# Fitting a nanobody to an OmpR/PhoB-type domain

A site that mixes hydrocarbon with charge poses a chemical problem: a binder must cover the nonpolar patches without stripping water from polar groups that it cannot partner. This site, on a bacterial OmpR/PhoB-type domain-containing protein, offered aliphatic and aromatic side chains bordered by lysines and acidic loop residues.

Target sequence: MTKQEIKLLKYFVENEGRVIPRSELLEKIWGLPGHINTRAPDQFIRRLRKTFEPDPAQPKYFLTIRDAGYRFVSDTETS

Starting nanobody (VHH): EVQLVESGGGVVQPGGSLRLSCVASRISSSTPMLAWYRQTPGNQRDWLATILIFGIASYADSVKGRFTVSRDNAKNTVYLQMNSLRPEDTALYYCRDKRRNYWGQGTLVTVSS

In silico complex, binder last:
């Protein structure tokens, strides 16, 4: 994994259960203004799913929350 | 055949410490996401901690600050260090490969009061 992918993974785990907006990911991980039109967060999430998900097409741990952002959970019932 | 084997369980007094091991003995590929669970009779398995690659870990609130998960990739082993044990920590402890959805057979921890 790249240095940037590791930074993203750590951020998700530190914020487990919280829905993280794409704008926040851009600022915290890429140091970019949160309104920048880029697919970088989405591409990195896809790479995380490929590494960790049993089926990346049906993610259980790295979830998309429509119109809100992304969420990491370690288990189906994690706090 | 079982590919995950837990060990290190036993009897310990309240306030004591115990370290569990989970060995992945038949892994042809990496195990990027492993988790520890525990179960008491008549209850569901409770998630305790997850460890990912590079030692990145997440913990349930009930064990945060008392339990630490770590890994030794050279040995294909994950550890659960349990400190400040309480009688309510008495349970059968399991490890799980979260990507392959494979469970070990468990190791018993008894905290006698």
């Amino acid at each position: 994994m790249t240095k940037q992918e590791i930074k993203l993974l750590k951020y998700f785990v530190e914020n487990e259960g919280r829905v993280i907006p794409r704008s926040e990911l851009l600022e915290k991980i890429w140091g970019l203004p949160g309104h920048i039109n880029t697919r970088a967060p989405d591409q990195f999430i896809r790479r995380l799913r490929k590494t960790f998900e049993p089926d990346p097409a049906q993610p259980k741990y790295f979830l998309t929350i429509r119109d809100a952002g992304y969420r990491f959970v370690s288990d189906t019932e994690t706090s | 055949e079982v590919q995950l084997v837990e060990s290190g369980g036993g009897v310990v007094q309240p306030g004591g410490s115990l370290r569990l091991s989970c060995v992945a003995s038949r892994i042809s590929s990496s195990t990027p996401m492993l988790a520890w669970y525990r179960q008491t009779p008549g209850n569901q398995r409770d998630w305790l901690a997850t460890i990912l690659i590079f030692g990145i870990a997440s913990y349930a609130d009930s064990v945060k600050g008392r339990f630490t998960v770590s890994r030794d990739n050279a040995k294909n082993t994950v550890y659960l260090q349990m400190n400040s044990l309480r009688p309510e920590d008495t349970a059968l402890y399991y490890c799980r490969d979260k990507r392959r959805n494979y469970w070990g057979q468990g190791t018993l921890v008894t905290v006698s009061s």

All structures and changes in binding described here were predicted, and none was measured. Numbering runs sequentially along each chain rather than following an antibody scheme. Each step made replacements in the incumbent, the best nanobody so far.

## Step 1: L52F, I56Y

The predicted verdict on L52F and I56Y, both in CDR2, was strongly destabilizing for binding. Leu52 had rested against target Leu9 and Phe52, and phenylalanine also reached Val13 and Phe72. However, Tyr56 kept only target Lys10, giving up Leu9 and Val13, and binder Met33, Thr50 and Ile53 lost contacts, suggesting that the rings disturbed the surrounding fit.

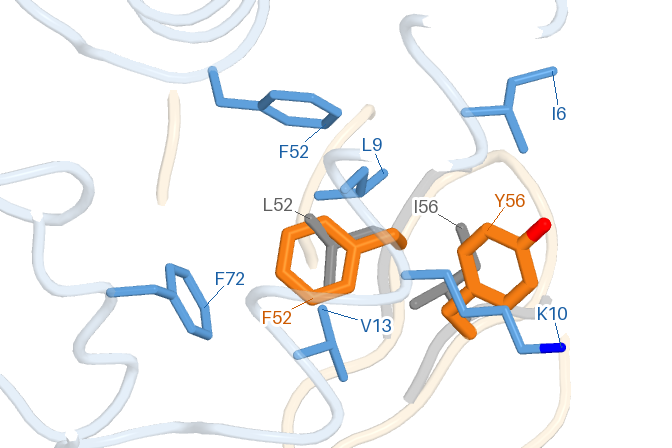
L52F and I56Y, with old side chains gray, new ones orange, and target residues, including Leu9, Lys10, Val13 and Phe52, blue. Throughout, dashed lines are the polar contacts of just the one model drawn; only those that persist from model to model count as bonds in the text.

## Step 2: I53L

I53L, in CDR2, was flagged as a predicted affinity gain and carried forward. Isoleucine had touched target Met1 and Phe52, whereas leucine kept only Phe52, so the contacts did not explain the improvement.

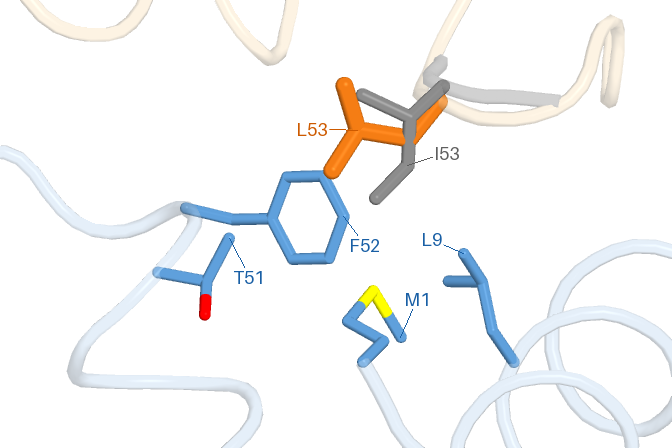
I53L with target Met1 and Phe52.

## Step 3: R96Y

The R96Y variant was expected to bind far more weakly than the incumbent. Arg96, in CDR3, had only grazed target Glu77, and the variant could not be placed reliably, leaving the loss unexplained.

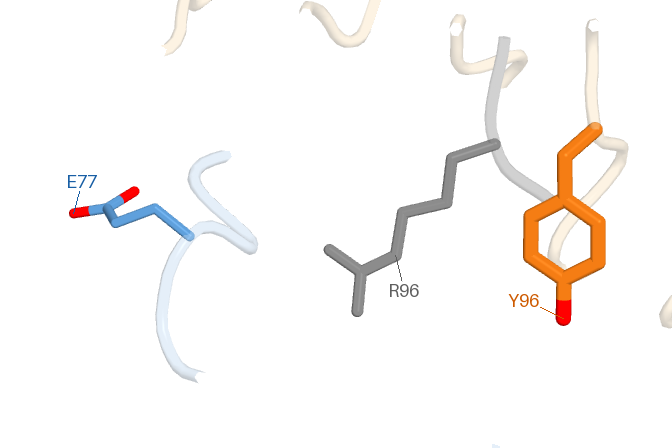
R96Y with target Glu77.

## Step 4: M33S, N101D

With M33S and N101D, predicted recognition of the target was far poorer. Met33 in CDR1 had lain against target Phe52, Tyr61, Phe72 and Ser74, while Asn101 in CDR3 had no steady partner. No dependable complex emerged, but serine was plausibly too small and polar for that aromatic cluster.

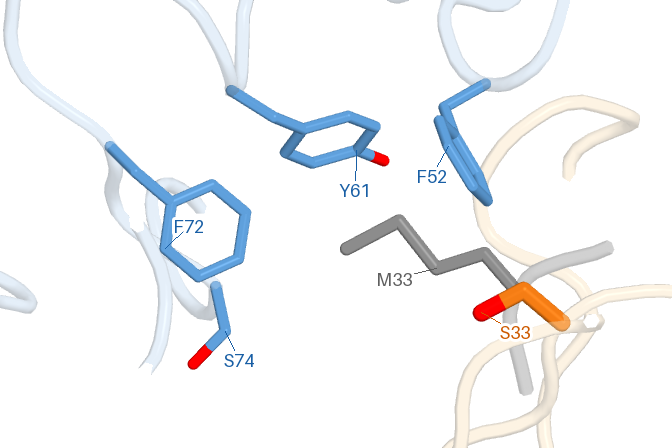
M33S overlaid on the incumbent's pose, with target Phe52, Tyr61 and Phe72.

## Step 5: L52W, L53F, S58G, R96T

For L52W, L53F, S58G and R96T, the computed consequence was much worse binding, with uncertain geometry. Both leucines had touched target Phe52, where larger rings may have been crowded. Glycine also removed the hydroxyl through which Ser58 had bonded to target Glu16.

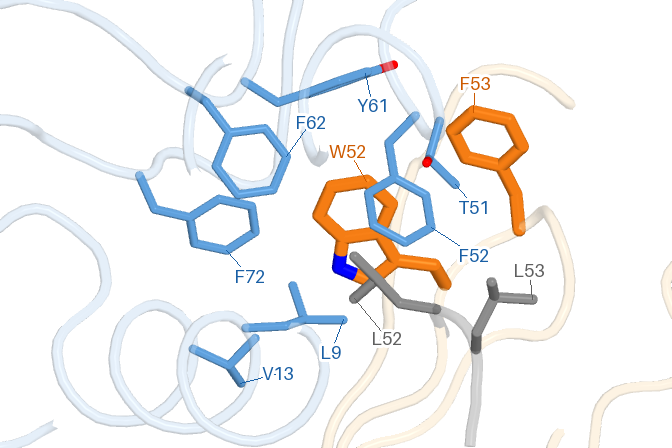
L52W and L53F with target Leu9, Phe52 and Phe72.

## Step 6: L52S

Incorporating L52S was predicted to reduce affinity sharply. Leu52 had nestled among target Leu9, Phe52 and Phe72. Although the serine variant had no trustworthy placement, this lone replacement suggested that the patch needed nonpolar cover.

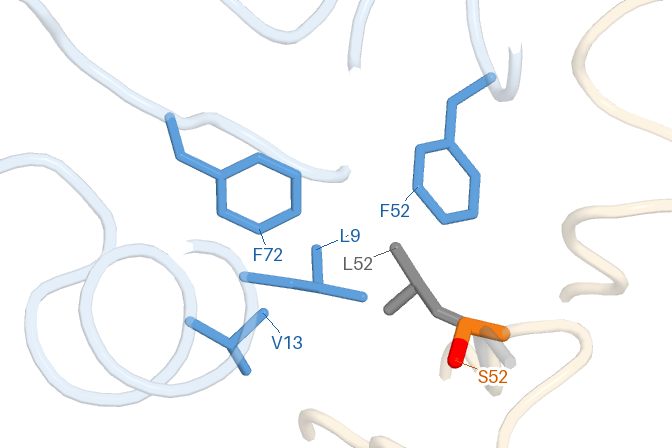
L52S overlaid on the incumbent's pose, with target Leu9, Phe52 and Phe72.

## Step 7: T50S, F54L, S58T, R99A

T50S, F54L, S58T and R99A were together judged strongly destabilizing for modelled binding, and the new contacts were unresolved. Arg99 in CDR3 had hydrogen-bonded to the backbone of target Lys50, Thr51 and Glu53, which alanine's side chain cannot do. Trimming Thr50 and Phe54 may also have loosened packing against target Ser74, Met1 and Ile6.

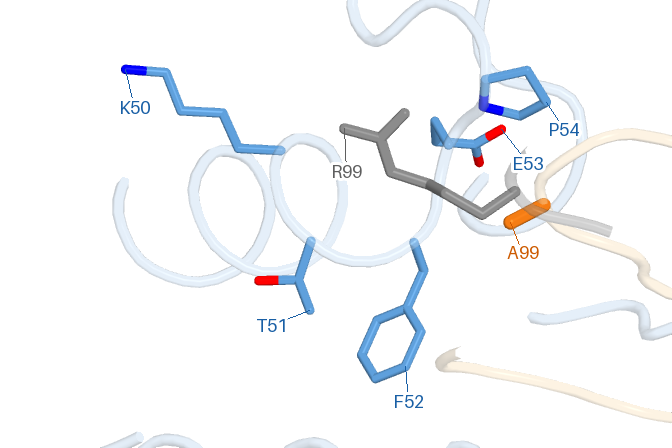
R99A with target Lys50, Thr51 and Glu53.

## Step 8: P32L, L53Y

P32L with L53Y was flagged as a large predicted affinity loss. Pro32 in CDR1 had touched target Thr51 and Phe52, but leucine retained only Phe52. Tyr53 lost its predecessor's hold on that ring, and binder Met33 left target Ser74. Larger side chains apparently covered this surface less well.

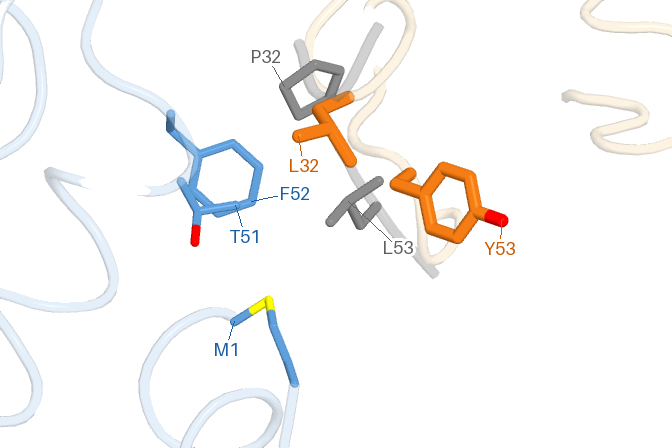
P32L and L53Y with target Met1, Thr51 and Phe52.

## Step 9: L52A, K98R

The variant carrying L52A and K98R was expected to show far weaker binding, and its orientation was uncertain. Lys98 in CDR3 had engaged target Tyr61 and the Ser74 backbone. Shortening binder Leu52 had already been costly, so arginine could not be blamed separately.

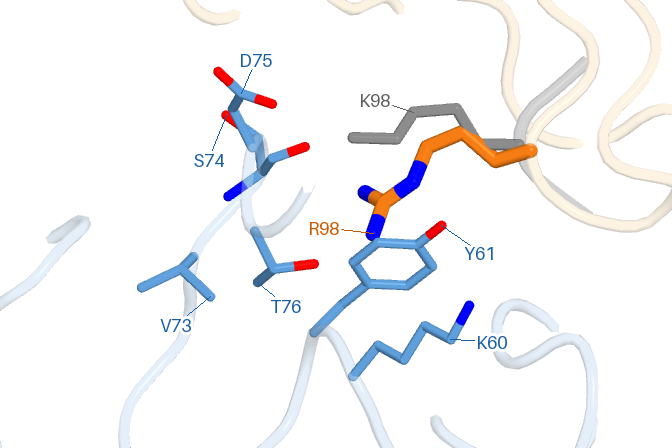
K98R overlaid on the incumbent's pose, with target Tyr61 and Ser74.

## Step 10: T50L, L53F, F54V, R99F

With T50L, L53F, F54V and R99F, modelled recognition was poorer than in the incumbent. Phe99 lay against target Phe52, Glu53 and Pro54 but lacked arginine's hydrogen bonds. Leu50 still touched target Ser74, while Phe53 and Val54 made only glancing contact and binder Met33 lost some packing. A new salt bridge from binder Arg96 to target Glu77 apparently could not compensate.

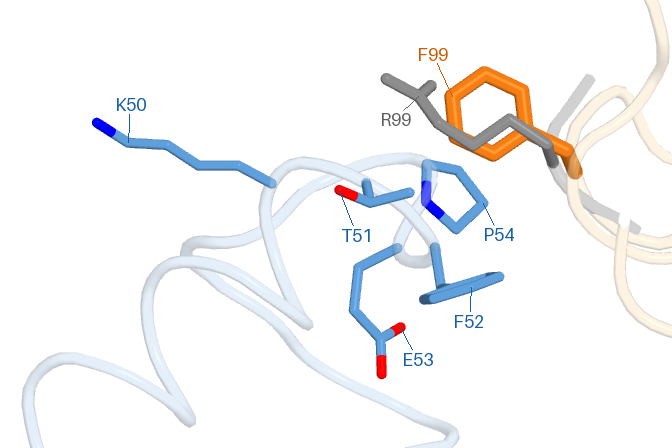
R99F with target Phe52, Glu53 and Pro54.

## Step 11: K98Q, R99K

For K98Q and R99K, the predicted consequence was improved binding, and both entered the incumbent. Gln98 kept the packing against target Tyr61 and the bond to the Ser74 backbone, though its own backbone bond to Tyr61 disappeared. Lys99 preserved arginine's contacts, and binder Met33 left target Ser74. No added contact accounted for the gain.

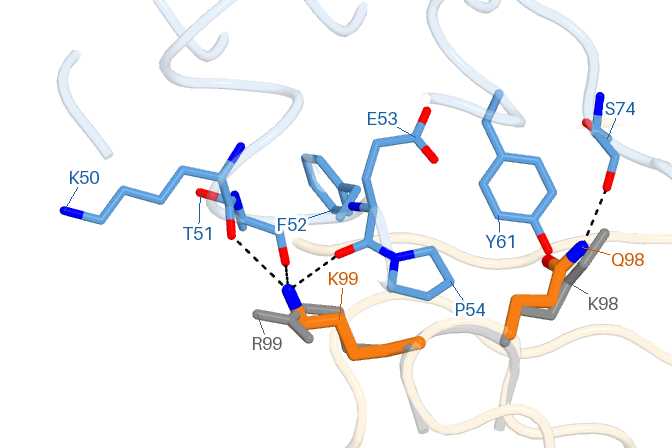
K98Q and R99K with target Lys50, Thr51, Glu53, Tyr61 and Ser74.

## Step 12: T50D, L52V, I56V, K99D

Incorporating T50D, L52V, I56V and K99D greatly reduced predicted affinity and left no reliable structure. The valines shortened side chains that had covered target Leu9 and its neighbors. Aspartate probably suited position 99 poorly, since it cannot donate lysine's hydrogen bonds and brings negative charge toward target Glu53.

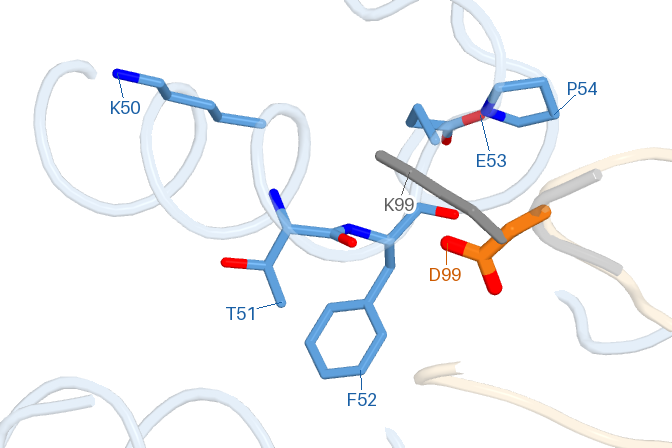
K99D overlaid on the incumbent's pose, with target Lys50, Thr51 and Glu53.

## Step 13: F54Y, A57T

The computed verdict on F54Y and A57T, both in CDR2, was strongly destabilizing for binding. Phe54 had covered target Met1 and Ile6, while Ala57 merely brushed target Val13. Without a credible arrangement for the variant, the cause remained unclear.

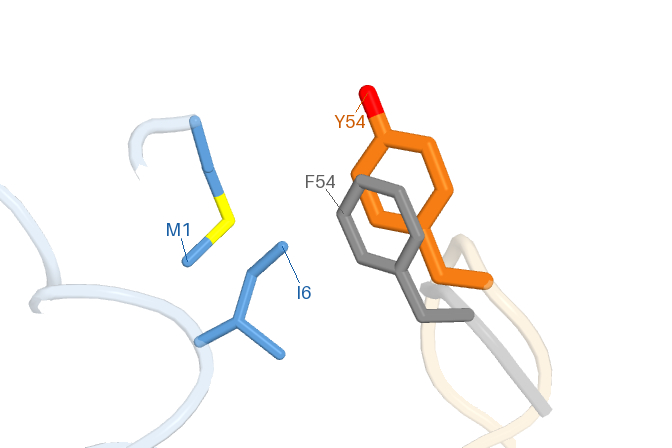
F54Y overlaid on the incumbent's pose, with target Met1 and Ile6.

## Step 14: S30P, F54Y, S58T, R96Y

S30P, F54Y, S58T and R96Y were flagged as a predicted affinity gain, and all were kept. Tyr54 preserved the packing on target Met1 and Ile6 and added a hydrogen bond to the Met1 backbone. Thr58 retained serine's bond to target Glu16 and lost that to Ser74, but reached Val13. Tyr96 packed against and hydrogen-bonded to target Glu77, which arginine had only skimmed. Pro30 in CDR1, like serine, had no steady partner.

Elsewhere, the backbones of framework Arg45 and Trp47 bonded to target Thr78, and binder Asn101 met target Pro54. R96Y had fared badly alone, as had F54Y and S58T in other combinations, so the benefit probably depended on context.

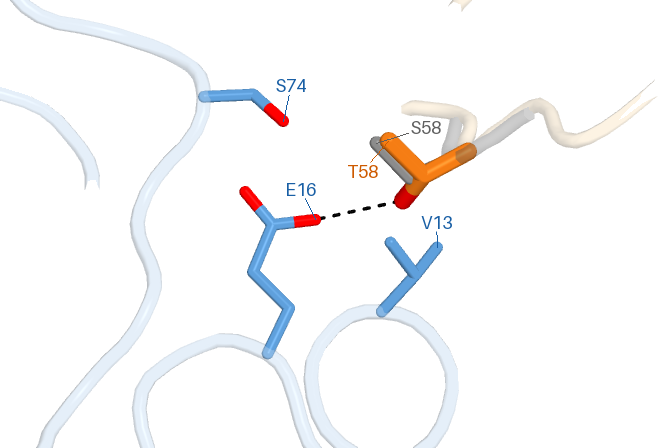
S58T with target Val13, Glu16 and Ser74.

## Step 15: I56G, K99Y

The variant with I56G and K99Y was expected to bind much more weakly, and it adopted a different pose. Ile56 had spanned target Leu9, Lys10 and Val13, whereas glycine scarcely reached Phe52. Tyr99 abandoned lysine's backbone partners for target Val13 and Glu14. Removing both anchors may have let the nanobody shift.

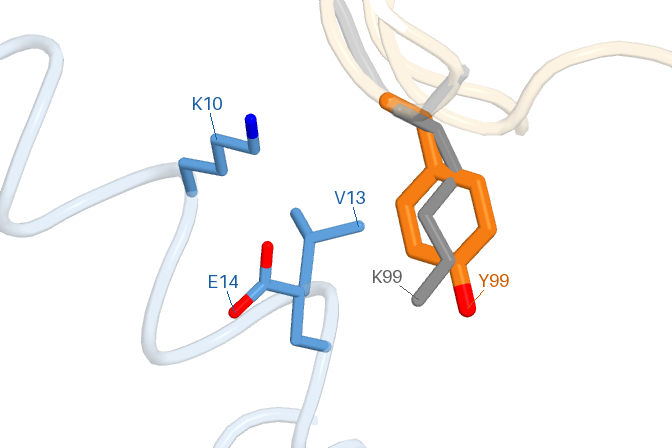
K99Y with target Lys10, Val13 and Glu14, the incumbent overlaid on the variant's pose.

## Step 16: Q98W, K99Q

With Q98W and K99Q, predicted recognition was far poorer, and no placement was convincing. Tryptophan may have been too bulky for glutamine's place by target Tyr61 and Ser74. Gln99 could still donate hydrogen bonds but lacked lysine's positive charge.

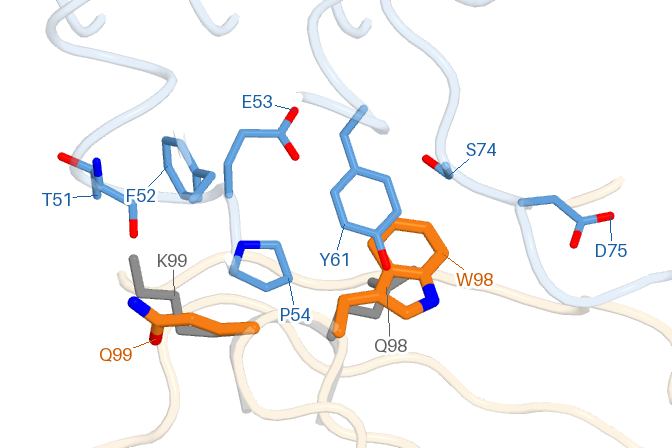
Q98W and K99Q overlaid on the incumbent's pose, with target Glu53, Tyr61 and Ser74.

## Step 17: M33L, T58K

For M33L and T58K, the modelled consequence was much worse binding. Lys58 gave up target Val13 but formed a salt bridge with Glu16 and a hydrogen bond to Ser74. Leu33 kept target Tyr61 while losing Phe52 and Phe72, and framework Tyr37 lost contacts with target Asp75 and Glu77. These losses apparently outweighed the new polar interactions.

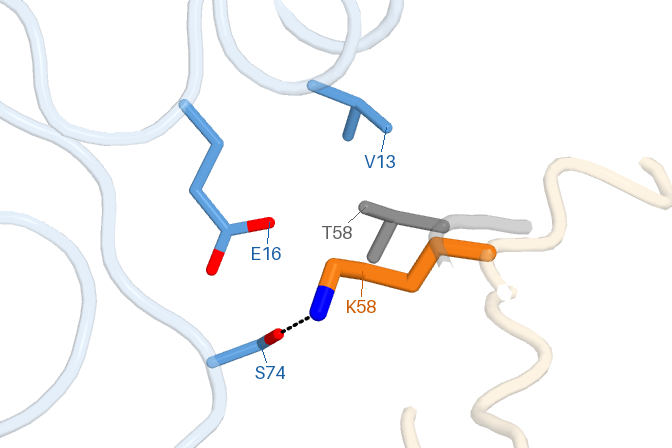
T58K with target Val13, Glu16 and Ser74.

## Step 18: L52V, T58W, Q98I, K99I

Incorporating L52V, T58W, Q98I and K99I was predicted to cut affinity severely. The new geometry was doubtful, but the replacements removed side chains that had hydrogen-bonded to target Glu16 and to the target backbone. Hydrophobic bulk was probably a poor substitute.

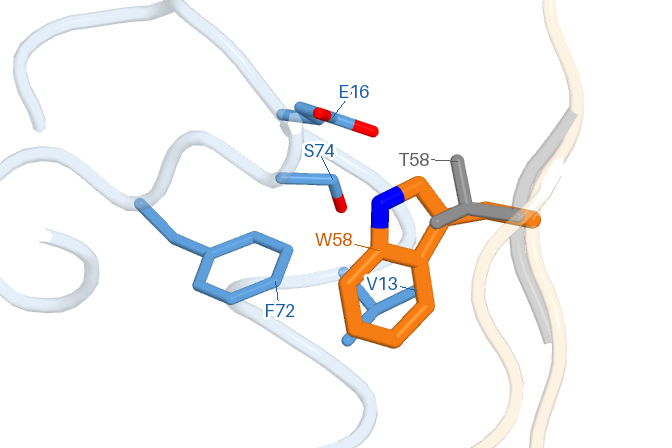
T58W overlaid on the incumbent's pose, with target Val13, Glu16 and Phe72.

## Step 19: P32S, T50R, Y54L, Y96R

The predicted verdict on P32S, T50R, Y54L and Y96R was strongly destabilizing for binding. Ser32 added a bond to the target Thr51 backbone, and Arg50 bonded to target Val73 and Ser74, where threonine had hardly made contact. However, Leu54 lost target Met1, Arg96 exchanged target Glu77 for a place near the like-charged Lys60, and framework Arg45 lost target Thr78. Repulsion and lost contacts plausibly cost more than the new bonds supplied.

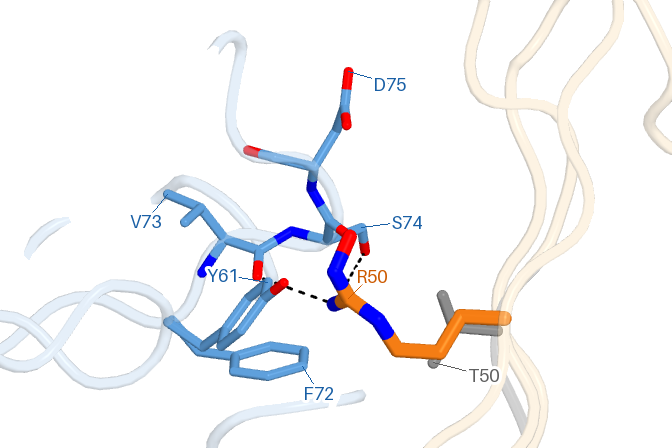
T50R with target Phe72, Val73 and Ser74.

## What the predictions favored

The best design came from step 14 and carried S30P, I53L, F54Y, S58T, R96Y, K98Q and R99K. It was predicted to bind far better than the starting nanobody, with a confidently modelled interface.

Final sequence: EVQLVESGGGVVQPGGSLRLSCVASRISSPTPMLAWYRQTPGNQRDWLATILLYGIATYADSVKGRFTVSRDNAKNTVYLQMNSLRPEDTALYYCYDQKRNYWGQGTLVTVSS

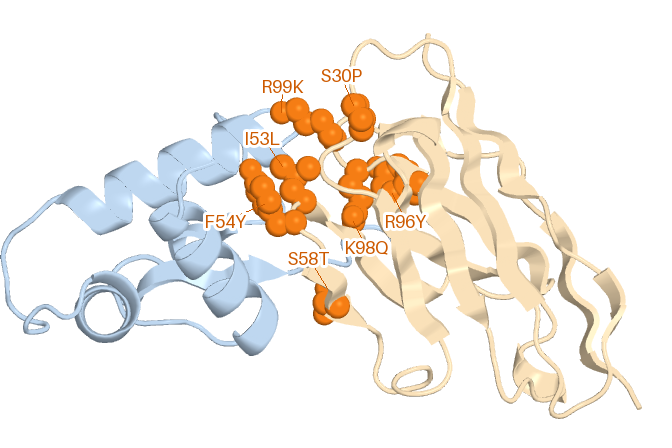
The final complex, with the target pale blue, the binder pale orange and side chains differing from the start as orange spheres.

The predictions favored close nonpolar cover of target Phe52 by binder Pro32, Met33, Leu52 and Leu53, with the flexible methionine also reaching target Tyr61 and Phe72. Binder Ile56 extended that cover along the target helix bearing Leu9 and Val13.

Around this center, they favored side chains that both packed and hydrogen-bonded: Tyr54 at target Met1, Thr58 at target Val13 and Glu16, Tyr96 at target Glu77, and Gln98 at target Tyr61 and Ser74. Position 99 appeared to need a positively charged donor for the target backbone around Lys50 to Glu53, while framework Tyr37, Gln44, Arg45 and Trp47 held the target's tail. The polar replacements improved the design only in combinations, so their individual value remained uncertain.

The predictions argued against shrinking Leu52 and, less directly, against rings at binder positions 52, 53 and 56, replacing Met33, or removing the positive charge at 99. Variants that gained a salt bridge or extra hydrogen bonds while loosening the central packing were still predicted to bind worse.